# Designing a nanobody against a MoaD/ThiS family protein

Target, a MoaD/ThiS family protein from Actinomycetes: MADPHSISVRYFAAAADVSGCRSEVVAISPDNTLAELVAVLVGRYGPEMERVLSVSAFLVGDELTRDVSRASGSAVDILPPFAGG

Starting nanobody, numbered sequentially along the chain: EVQLVESGGGQVETGGSLRLSCQASGSLSGLHVVAWFRQRPGKEREFVATILISKGRATYGSSVKGRFTISRDNAKSTVYLQMNSLKPEDTAVYYCYALRGLPSSWGQGTQVTVSS

Computed backbone of the complex, before any changes:
């Protein structure tokens, strides 16, 4: 799984609730965009995940972003608003 | 709002092939990702394949990798799913999906039935 065709995803708060896990490996390249990651996650977990992602930020390395056109990198944290938004 | 029209579904024997088409309203260049999902009987909708429009890069679900190919024709604003070596477990409604922004857009689905 440590190859150029997979990334690690960690889920926080509502994202963890919807996915049912704290982390997983997703079969996309670190050069793939967050948009590609969003498509995979929405397909896997359905409209609840789409709703969570629409209000989430993505931590890629040290950068917090909502710009889905950016590369995902090898590890992405999904950070929806915590308690009270 | 992107409209998506799927076609190419039908019935085919095990080992056969089908090619699905998804025509998008307007140019594909306005989209980040086009993808195919499917819903098998009694199962939740699952990821099949994506294509990143800017680069043509494809990704695949593990159950279809090596058998299915996603591609695009920018001139026709169309994304294809070539399905080879079909198995009964590939029987499902297949949905086209497009991401320009959230919420994303979905097609109405096309039925694929693989008979033994």
């Amino acid at each position: 799984m440590a190859d150029p065709h997979s990334i690690s995803v960690r889920y926080f708060a509502a994202a963890a609730d919807v996915s049912g896990c704290r982390s997983e490996v997703v079969a996309i390249s670190p050069d793939n965009t967050l948009a590609e990651l969003v498509a995979v996650l929405v397909g896997r977990y359905g409209p609840e995940m789409e709703r969570v992602l629409s209000v989430s930020a993505f931590l890629v390395g040290d950068e917090l972003t909502r710009d889905v056109s950016r590369a995902s990198g090898s590890a992405v944290d999904i950070l929806p608003p915590f308690a009270g938004g | 709002e992107v409209q998506l029209v799927e076609s190419g579904g039908g019935q085919v024997e095990t080992g056969g092939s089908l090619r699905l088409s998804c025509q998008a309203s307007g140019s594909l260049s306005g989209l980040h990702v086009v993808a195919w999902f499917r819903q098998r009987p009694g199962k939740e909708r699952e990821f099949v394949a994506t294509i990143l429009i800017s680069k043509g890069r494809a990704t695949y679900g593990s159950s279809v990798k090596g058998r299915f190919t996603i591609s695009r024709d920018n001139a026709k604003s169309t994304v294809y799913l070539q399905m080879n070596s079909l198995k009964p477990e590939d029987t499902a409604v297949y949905y086209c999906y497009a991401l320009r922004g959230l919420p994303s857009s979905w097609g109405q689905g096309t039925q694929v039935t693989v008979s033994s």

Every structure and outcome described here is a computed prediction, and none comes from measurement.

## Design 1

Problem: What does p.Val33Tyr/p.Arg57Pro/p.Ser104Val, spanning the three binding loops (CDRs), do to the starting baseline?

Solution: It ranks far lower, with no reliable binding pose. In the baseline, Val33 rests against target Ala35 and Glu36. Arg57 makes a salt bridge to target Glu36 and a hydrogen bond to the target's Asp31 backbone, while Ser104 hydrogen-bonds to target Glu50. Added bulk or lost polar groups could each be responsible.

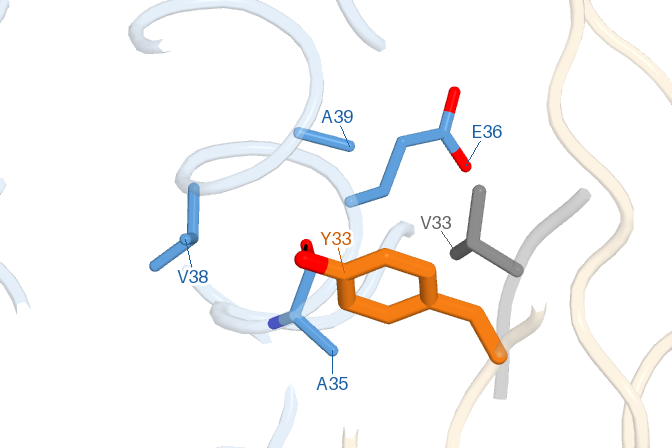
Substitution p.Val33Tyr near target Ala35, Glu36, Val38 and Ala39, with the old side chain gray, the new one orange and target residues blue. Each close-up shows one of several predicted models, with close polar atoms joined by dashes; the text goes by what most predictions agree on, which may be fewer bonds.

## Design 2

Problem: How does p.Ser104His, in CDR3, fare alone?

Solution: Predicted binding is greatly reduced, and the complex cannot be modelled with confidence. Ser104 engages target Glu50 through both backbone and side chain. Histidine can also donate a hydrogen bond, but its ring may be too large to preserve that geometry.

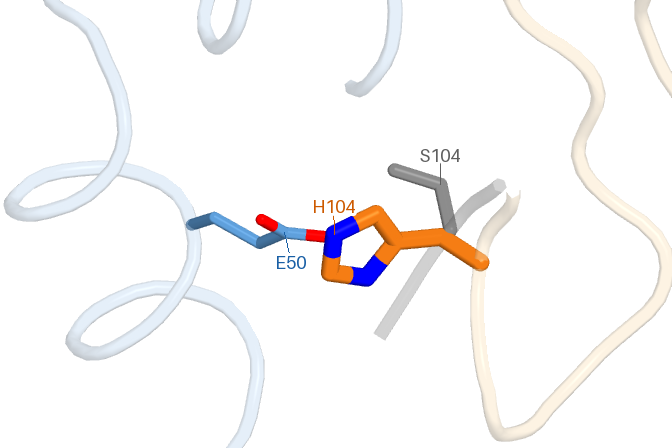
Substitution p.Ser104His, laid onto the baseline pose beside target Glu50.

## Design 3

Problem: What about the smaller, acidic p.Ser104Asp?

Solution: This design is expected to be a much weaker binder and has no dependable pose. Aspartate replaces serine's hydrogen-bond donor with a negative charge, which probably repels target Glu50.

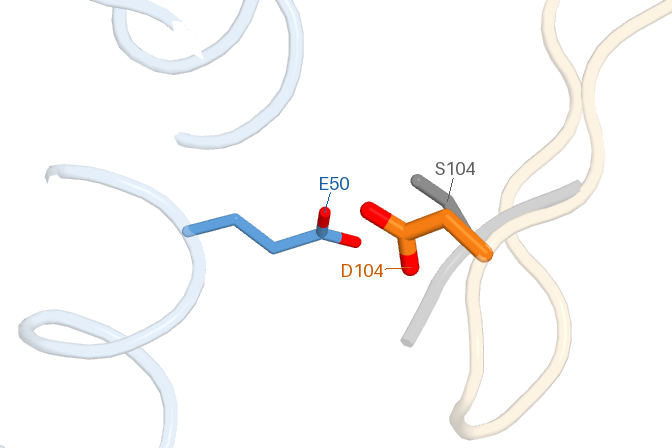
Substitution p.Ser104Asp, overlaid on the baseline pose with target Glu50.

## Design 4

Problem: What follows from p.Pro103Arg, also in CDR3?

Solution: Predicted binding is greatly improved, and this becomes the baseline. Pro103 only grazes target Glu50, and Arg103 has no lasting target contact, so a new salt bridge is not the explanation. Instead, neighboring Leu102 gains contacts with target Phe58, Arg66 and Val68. Ser104 loses its backbone bond to Glu50 but keeps the side-chain bond. Removing the rigid proline may let the loop seat its leucine better.

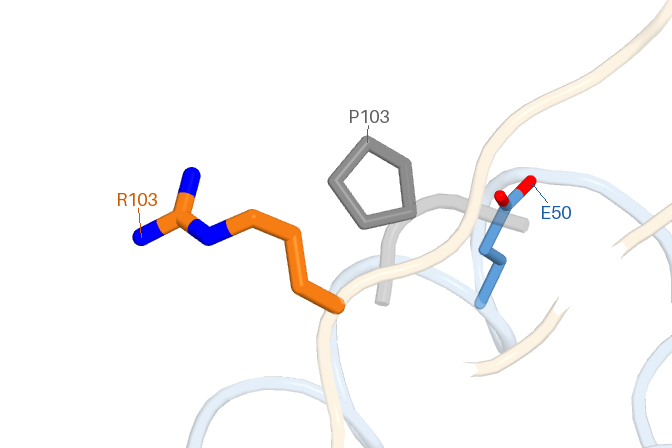
Substitution p.Pro103Arg with target Glu50.

## Design 5

Problem: What happens with p.His32Asn/p.Leu52Asn/p.Gly101Asn, one asparagine in each CDR?

Solution: Predicted binding is essentially unchanged, so the baseline stays. Asn32 keeps histidine's contacts with target Ala35 and Val68 but loses Ser69. Where Leu52 simply leans on target Thr33 and Glu36, Asn52 hydrogen-bonds to both. Asn101 gives up glycine's faint touch on target Val68. Gains and losses may cancel.

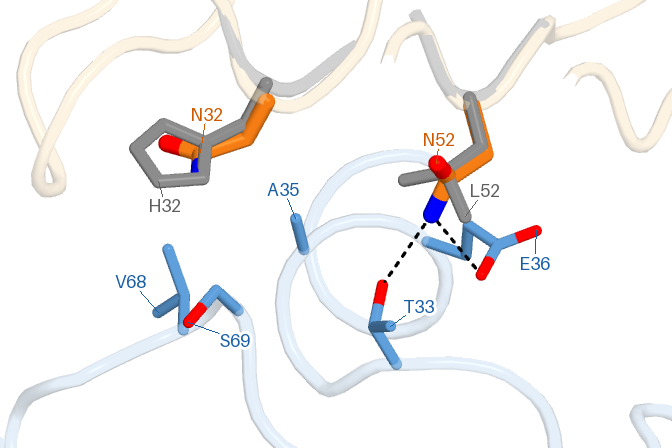
Substitutions p.His32Asn/p.Leu52Asn with target Thr33, Ala35, Glu36, Val68 and Ser69.

## Design 6

Problem: Where does p.Val33Leu/p.Gly101Asn/p.Ser104Gly rank?

Solution: It ranks far lower, and its placement on the target is uncertain. Glycine at 104 removes the hydroxyl that bonds to target Glu50, and Leu33 may crowd target Ala35 and Glu36. Asn101 is tolerated in design 5, which makes the other two likelier causes.

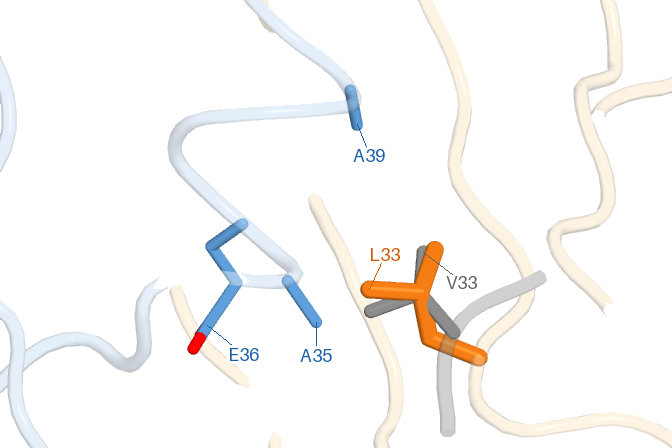
Substitution p.Val33Leu near target Ala35, Glu36 and Ala39.

## Design 7

Problem: What is the effect of p.Ser104Thr, which keeps a hydroxyl?

Solution: Predicted binding is sharply reduced, with no trustworthy pose. Threonine could in principle bond to target Glu50 as serine does, but it adds a methyl branch. The position seems to need serine's compact shape as well as its chemistry.

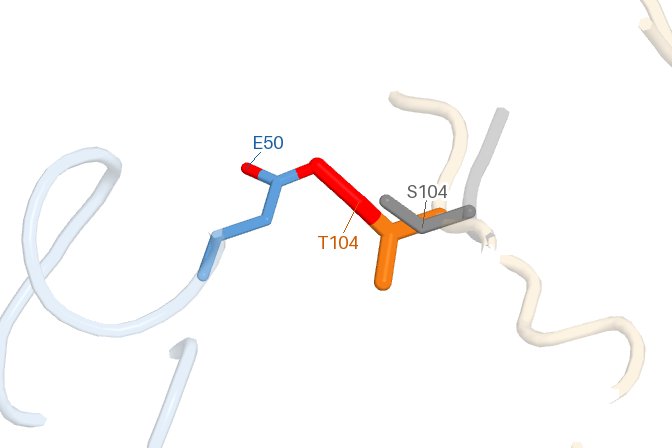
Substitution p.Ser104Thr beside target Glu50.

## Design 8

Problem: How does p.Tyr97Arg, at the base of CDR3, compare with the baseline?

Solution: A much weaker binder is expected, and no convincing complex emerges. Tyr97 covers Ala39 on a target helix. Arginine replaces the flat aromatic ring with a flexible, charged chain that probably suits this nonpolar surface poorly.

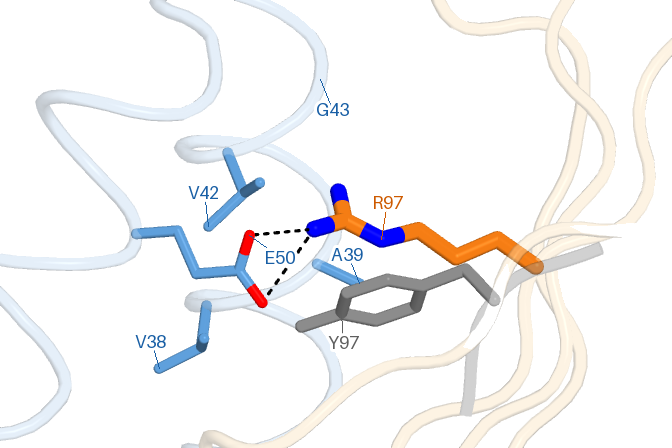
Substitution p.Tyr97Arg with target Val38, Ala39, Val42, Gly43 and Glu50.

## Design 9

Problem: What does p.Thr50Met/p.Leu102Met/p.Ser104Lys do, across CDR2 and CDR3?

Solution: The design ranks far lower and lacks a reliable pose. In the baseline, Thr50 brushes target Glu36 and Ala39, and Leu102 nestles among target Ser54, Phe58, Arg66 and Val68. Either methionine could disturb that fit. Lys104 complements target Glu50 in charge but is much longer than serine. The three effects cannot be separated.

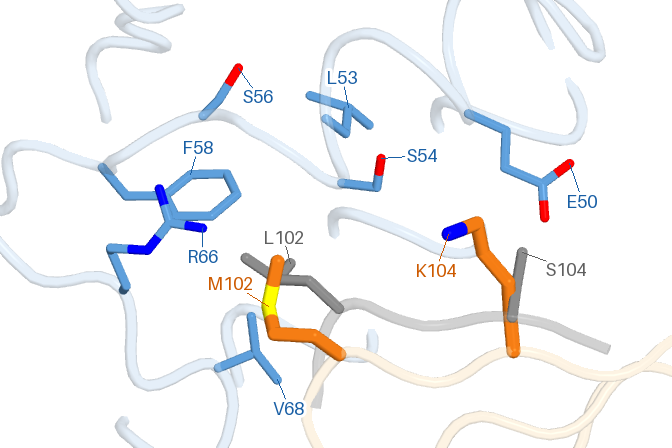
Substitutions p.Leu102Met/p.Ser104Lys with target Glu50, Ser54, Phe58, Arg66 and Val68.

## Design 10

Problem: What is predicted for p.Val33Asn/p.Arg57Tyr/p.Gly101Arg?

Solution: Predicted binding is greatly reduced, leaving the pose unresolved. Tyrosine cannot reproduce Arg57's salt bridge to target Glu36. Asn33 makes the contact with target Ala35 polar, and Arg101 adds bulk where glycine skims target Val68. Any of these could contribute.

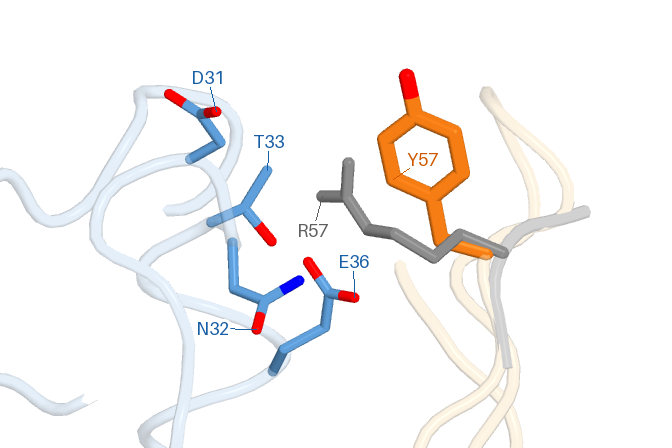
Substitution p.Arg57Tyr, laid onto the baseline pose with target Asp31, Asn32, Thr33 and Glu36.

## Design 11

Problem: How does p.Gly30Ser/p.His32Asn/p.Gly101Asn fare, with changes in CDR1 and CDR3?

Solution: It is expected to be a far weaker binder, with no settled pose. Baseline Gly30 has no persistent target contact, while His32 meets target Ala35, Val68 and Ser69. Both asparagines are tolerated in design 5, so Ser30, the absence of Asn52 or the combination may matter. The contacts do not tell us which.

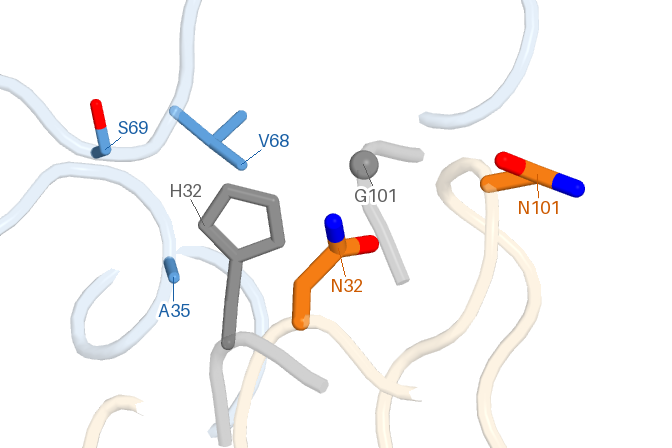
Substitutions p.His32Asn/p.Gly101Asn with target Ala35, Val68 and Ser69.

## Design 12

Problem: What does the larger side chain of p.Leu31Phe do in CDR1?

Solution: This design ranks lower. Neither leucine nor phenylalanine makes steady contact with the target, and framework Phe37 actually gains a contact with target Ala39. The contacts do not explain the decline, though the ring might alter the loop's shape.

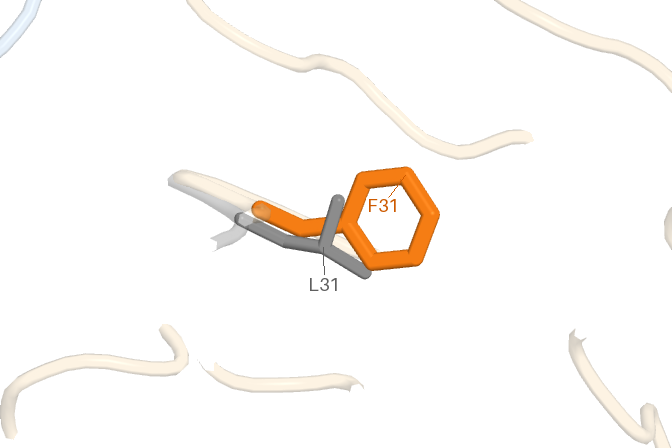
Substitution p.Leu31Phe, with no target residue near enough to draw.

## Design 13

Problem: What is the outcome of p.Tyr97Lys?

Solution: Predicted binding is much reduced, and the model finds no dependable pose. Like arginine, lysine removes the ring covering target Ala39. Together, the two results suggest that a positive charge cannot stand in for aromatic packing here.

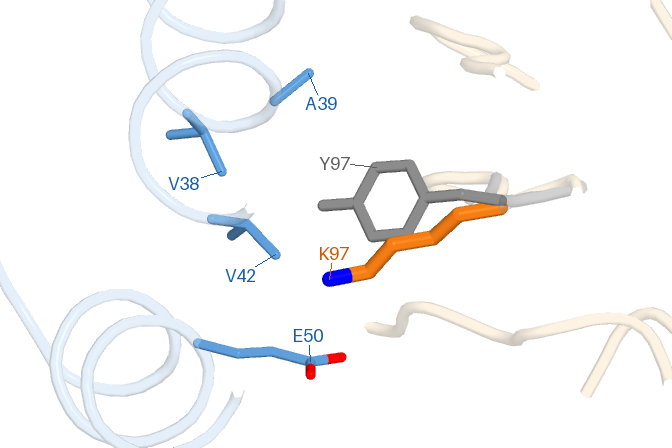
Substitution p.Tyr97Lys, overlaid on the baseline pose with target Val38, Ala39, Val42 and Glu50.

## Design 14

Problem: What happens with p.Gly30Ser/p.His32Asp/p.Leu52Asn, in CDR1 and CDR2?

Solution: It ranks higher and becomes the baseline. Ser30 stays clear of the target, and Asp32 only grazes target Ala35, Val68 and Ser69, where histidine lay more firmly. Asn52 gives up leucine's contact with target Thr33 but hydrogen-bonds to Glu36. That bond is a plausible benefit, although this design cannot assign the credit. Ser30 is evidently not harmful in every setting.

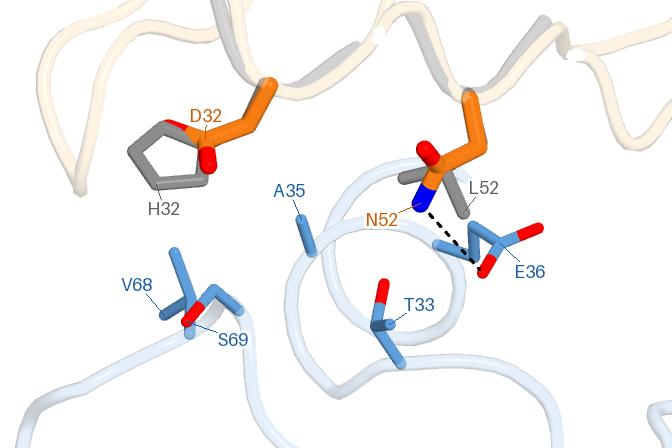
Substitutions p.His32Asp/p.Leu52Asn with target Thr33, Ala35, Glu36, Val68 and Ser69.

## Design 15

Problem: How does p.Lys55Leu/p.Tyr97Trp/p.Leu99Met, in CDR2 and CDR3, compare?

Solution: A stronger binder is expected, and all three substitutions enter the baseline. Trp97 keeps target Ala39, extends to Val38 and hydrogen-bonds to Glu50, as suits a broad ring with an NH donor. Met99 keeps leucine's contacts with target Ala35 and Val38 and reaches Val68, which binder Leu102 releases. Leu55 loses lysine's faint contact with target Thr33, while framework Phe47 gains target Ala39. Wider nonpolar coverage may explain the improvement, but no substitution is isolated.

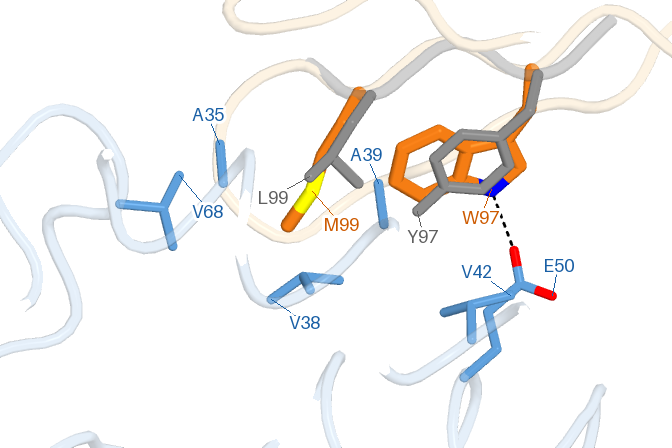
Substitutions p.Tyr97Trp/p.Leu99Met with target Ala35, Val38, Ala39, Glu50 and Val68.

## Design 16

Problem: What does p.Asn52Leu, restoring the original CDR2 residue, do now?

Solution: Predicted binding is greatly reduced. Leu52 touches target Glu36 and regains Thr33, but binder Val33 loses its contact with Glu36. This single change supports asparagine in the present setting. An amide probably suits the neighboring carboxylate better than leucine does, even though Asn52 shows no steady hydrogen bond in this baseline.

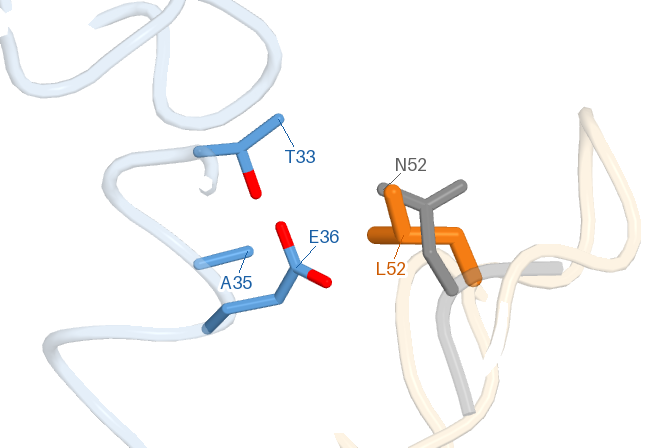
Substitution p.Asn52Leu with target Thr33, Ala35 and Glu36.

## Design 17

Problem: What is the effect of p.Thr50Val, which swaps a CDR2 hydroxyl for a methyl group?

Solution: Predicted binding is improved, and the substitution is kept. Thr50 only skims target Glu36 and Ala39, whereas Val50 sits against Ala39, probably a better nonpolar match at similar size. Elsewhere, Asn52 regains its hydrogen bond to target Glu36, Thr59 forms one to target Asn32, and Leu102 recovers target Val68.

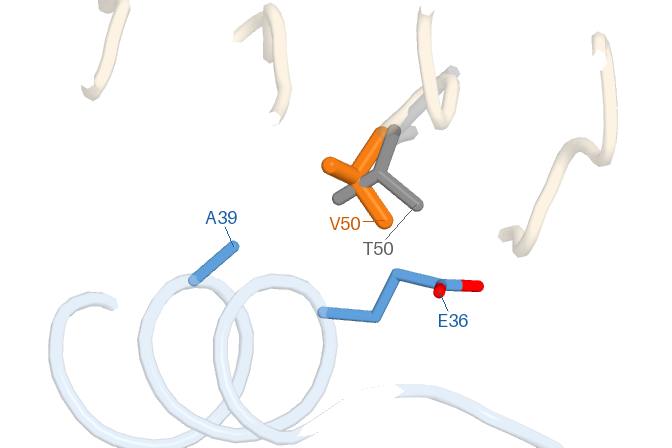
Substitution p.Thr50Val with target Glu36 and Ala39.

## What this target wants from a binder

Design 17 is the best overall. It ranks far higher than the start, has a confidently predicted interface, and carries p.Gly30Ser/p.His32Asp/p.Thr50Val/p.Leu52Asn/p.Lys55Leu/p.Tyr97Trp/p.Leu99Met/p.Pro103Arg.

Final nanobody: EVQLVESGGGQVETGGSLRLSCQASGSLSSLDVVAWFRQRPGKEREFVAVINISLGRATYGSSVKGRFTISRDNAKSTVYLQMNSLKPEDTAVYYCWAMRGLRSSWGQGTQVTVSS

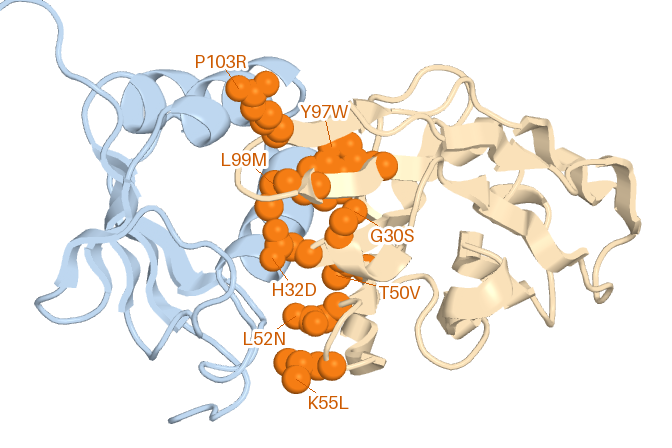
The final complex, with the target pale blue, the binder pale orange and side chains that differ from the start as orange spheres.

The predictions favor nonpolar coverage of the target helix from Ala35 to Gly43. The binder supplies this with compact valines at 33 and 50, Met99, and the aromatic Phe37, Phe47, Trp97 and Trp106. Binder Leu102 extends the interface to target Ser54, Phe58, Arg66 and Val68, apparently helped by arginine in place of proline at 103.

They also favor well-placed polar partners for the target's glutamates. Glu36 takes binder Asn52 and the positively charged Arg57, while Glu50 accepts hydrogen bonds from binder Ser104, Trp97 and Trp106.

In the binder, the predictions argue against replacing Ser104, even with threonine, and against arginine or lysine at 97, phenylalanine at 31, or a return to leucine at 52. Changes at Val33 and Arg57 also warrant caution, though they appear only alongside other substitutions.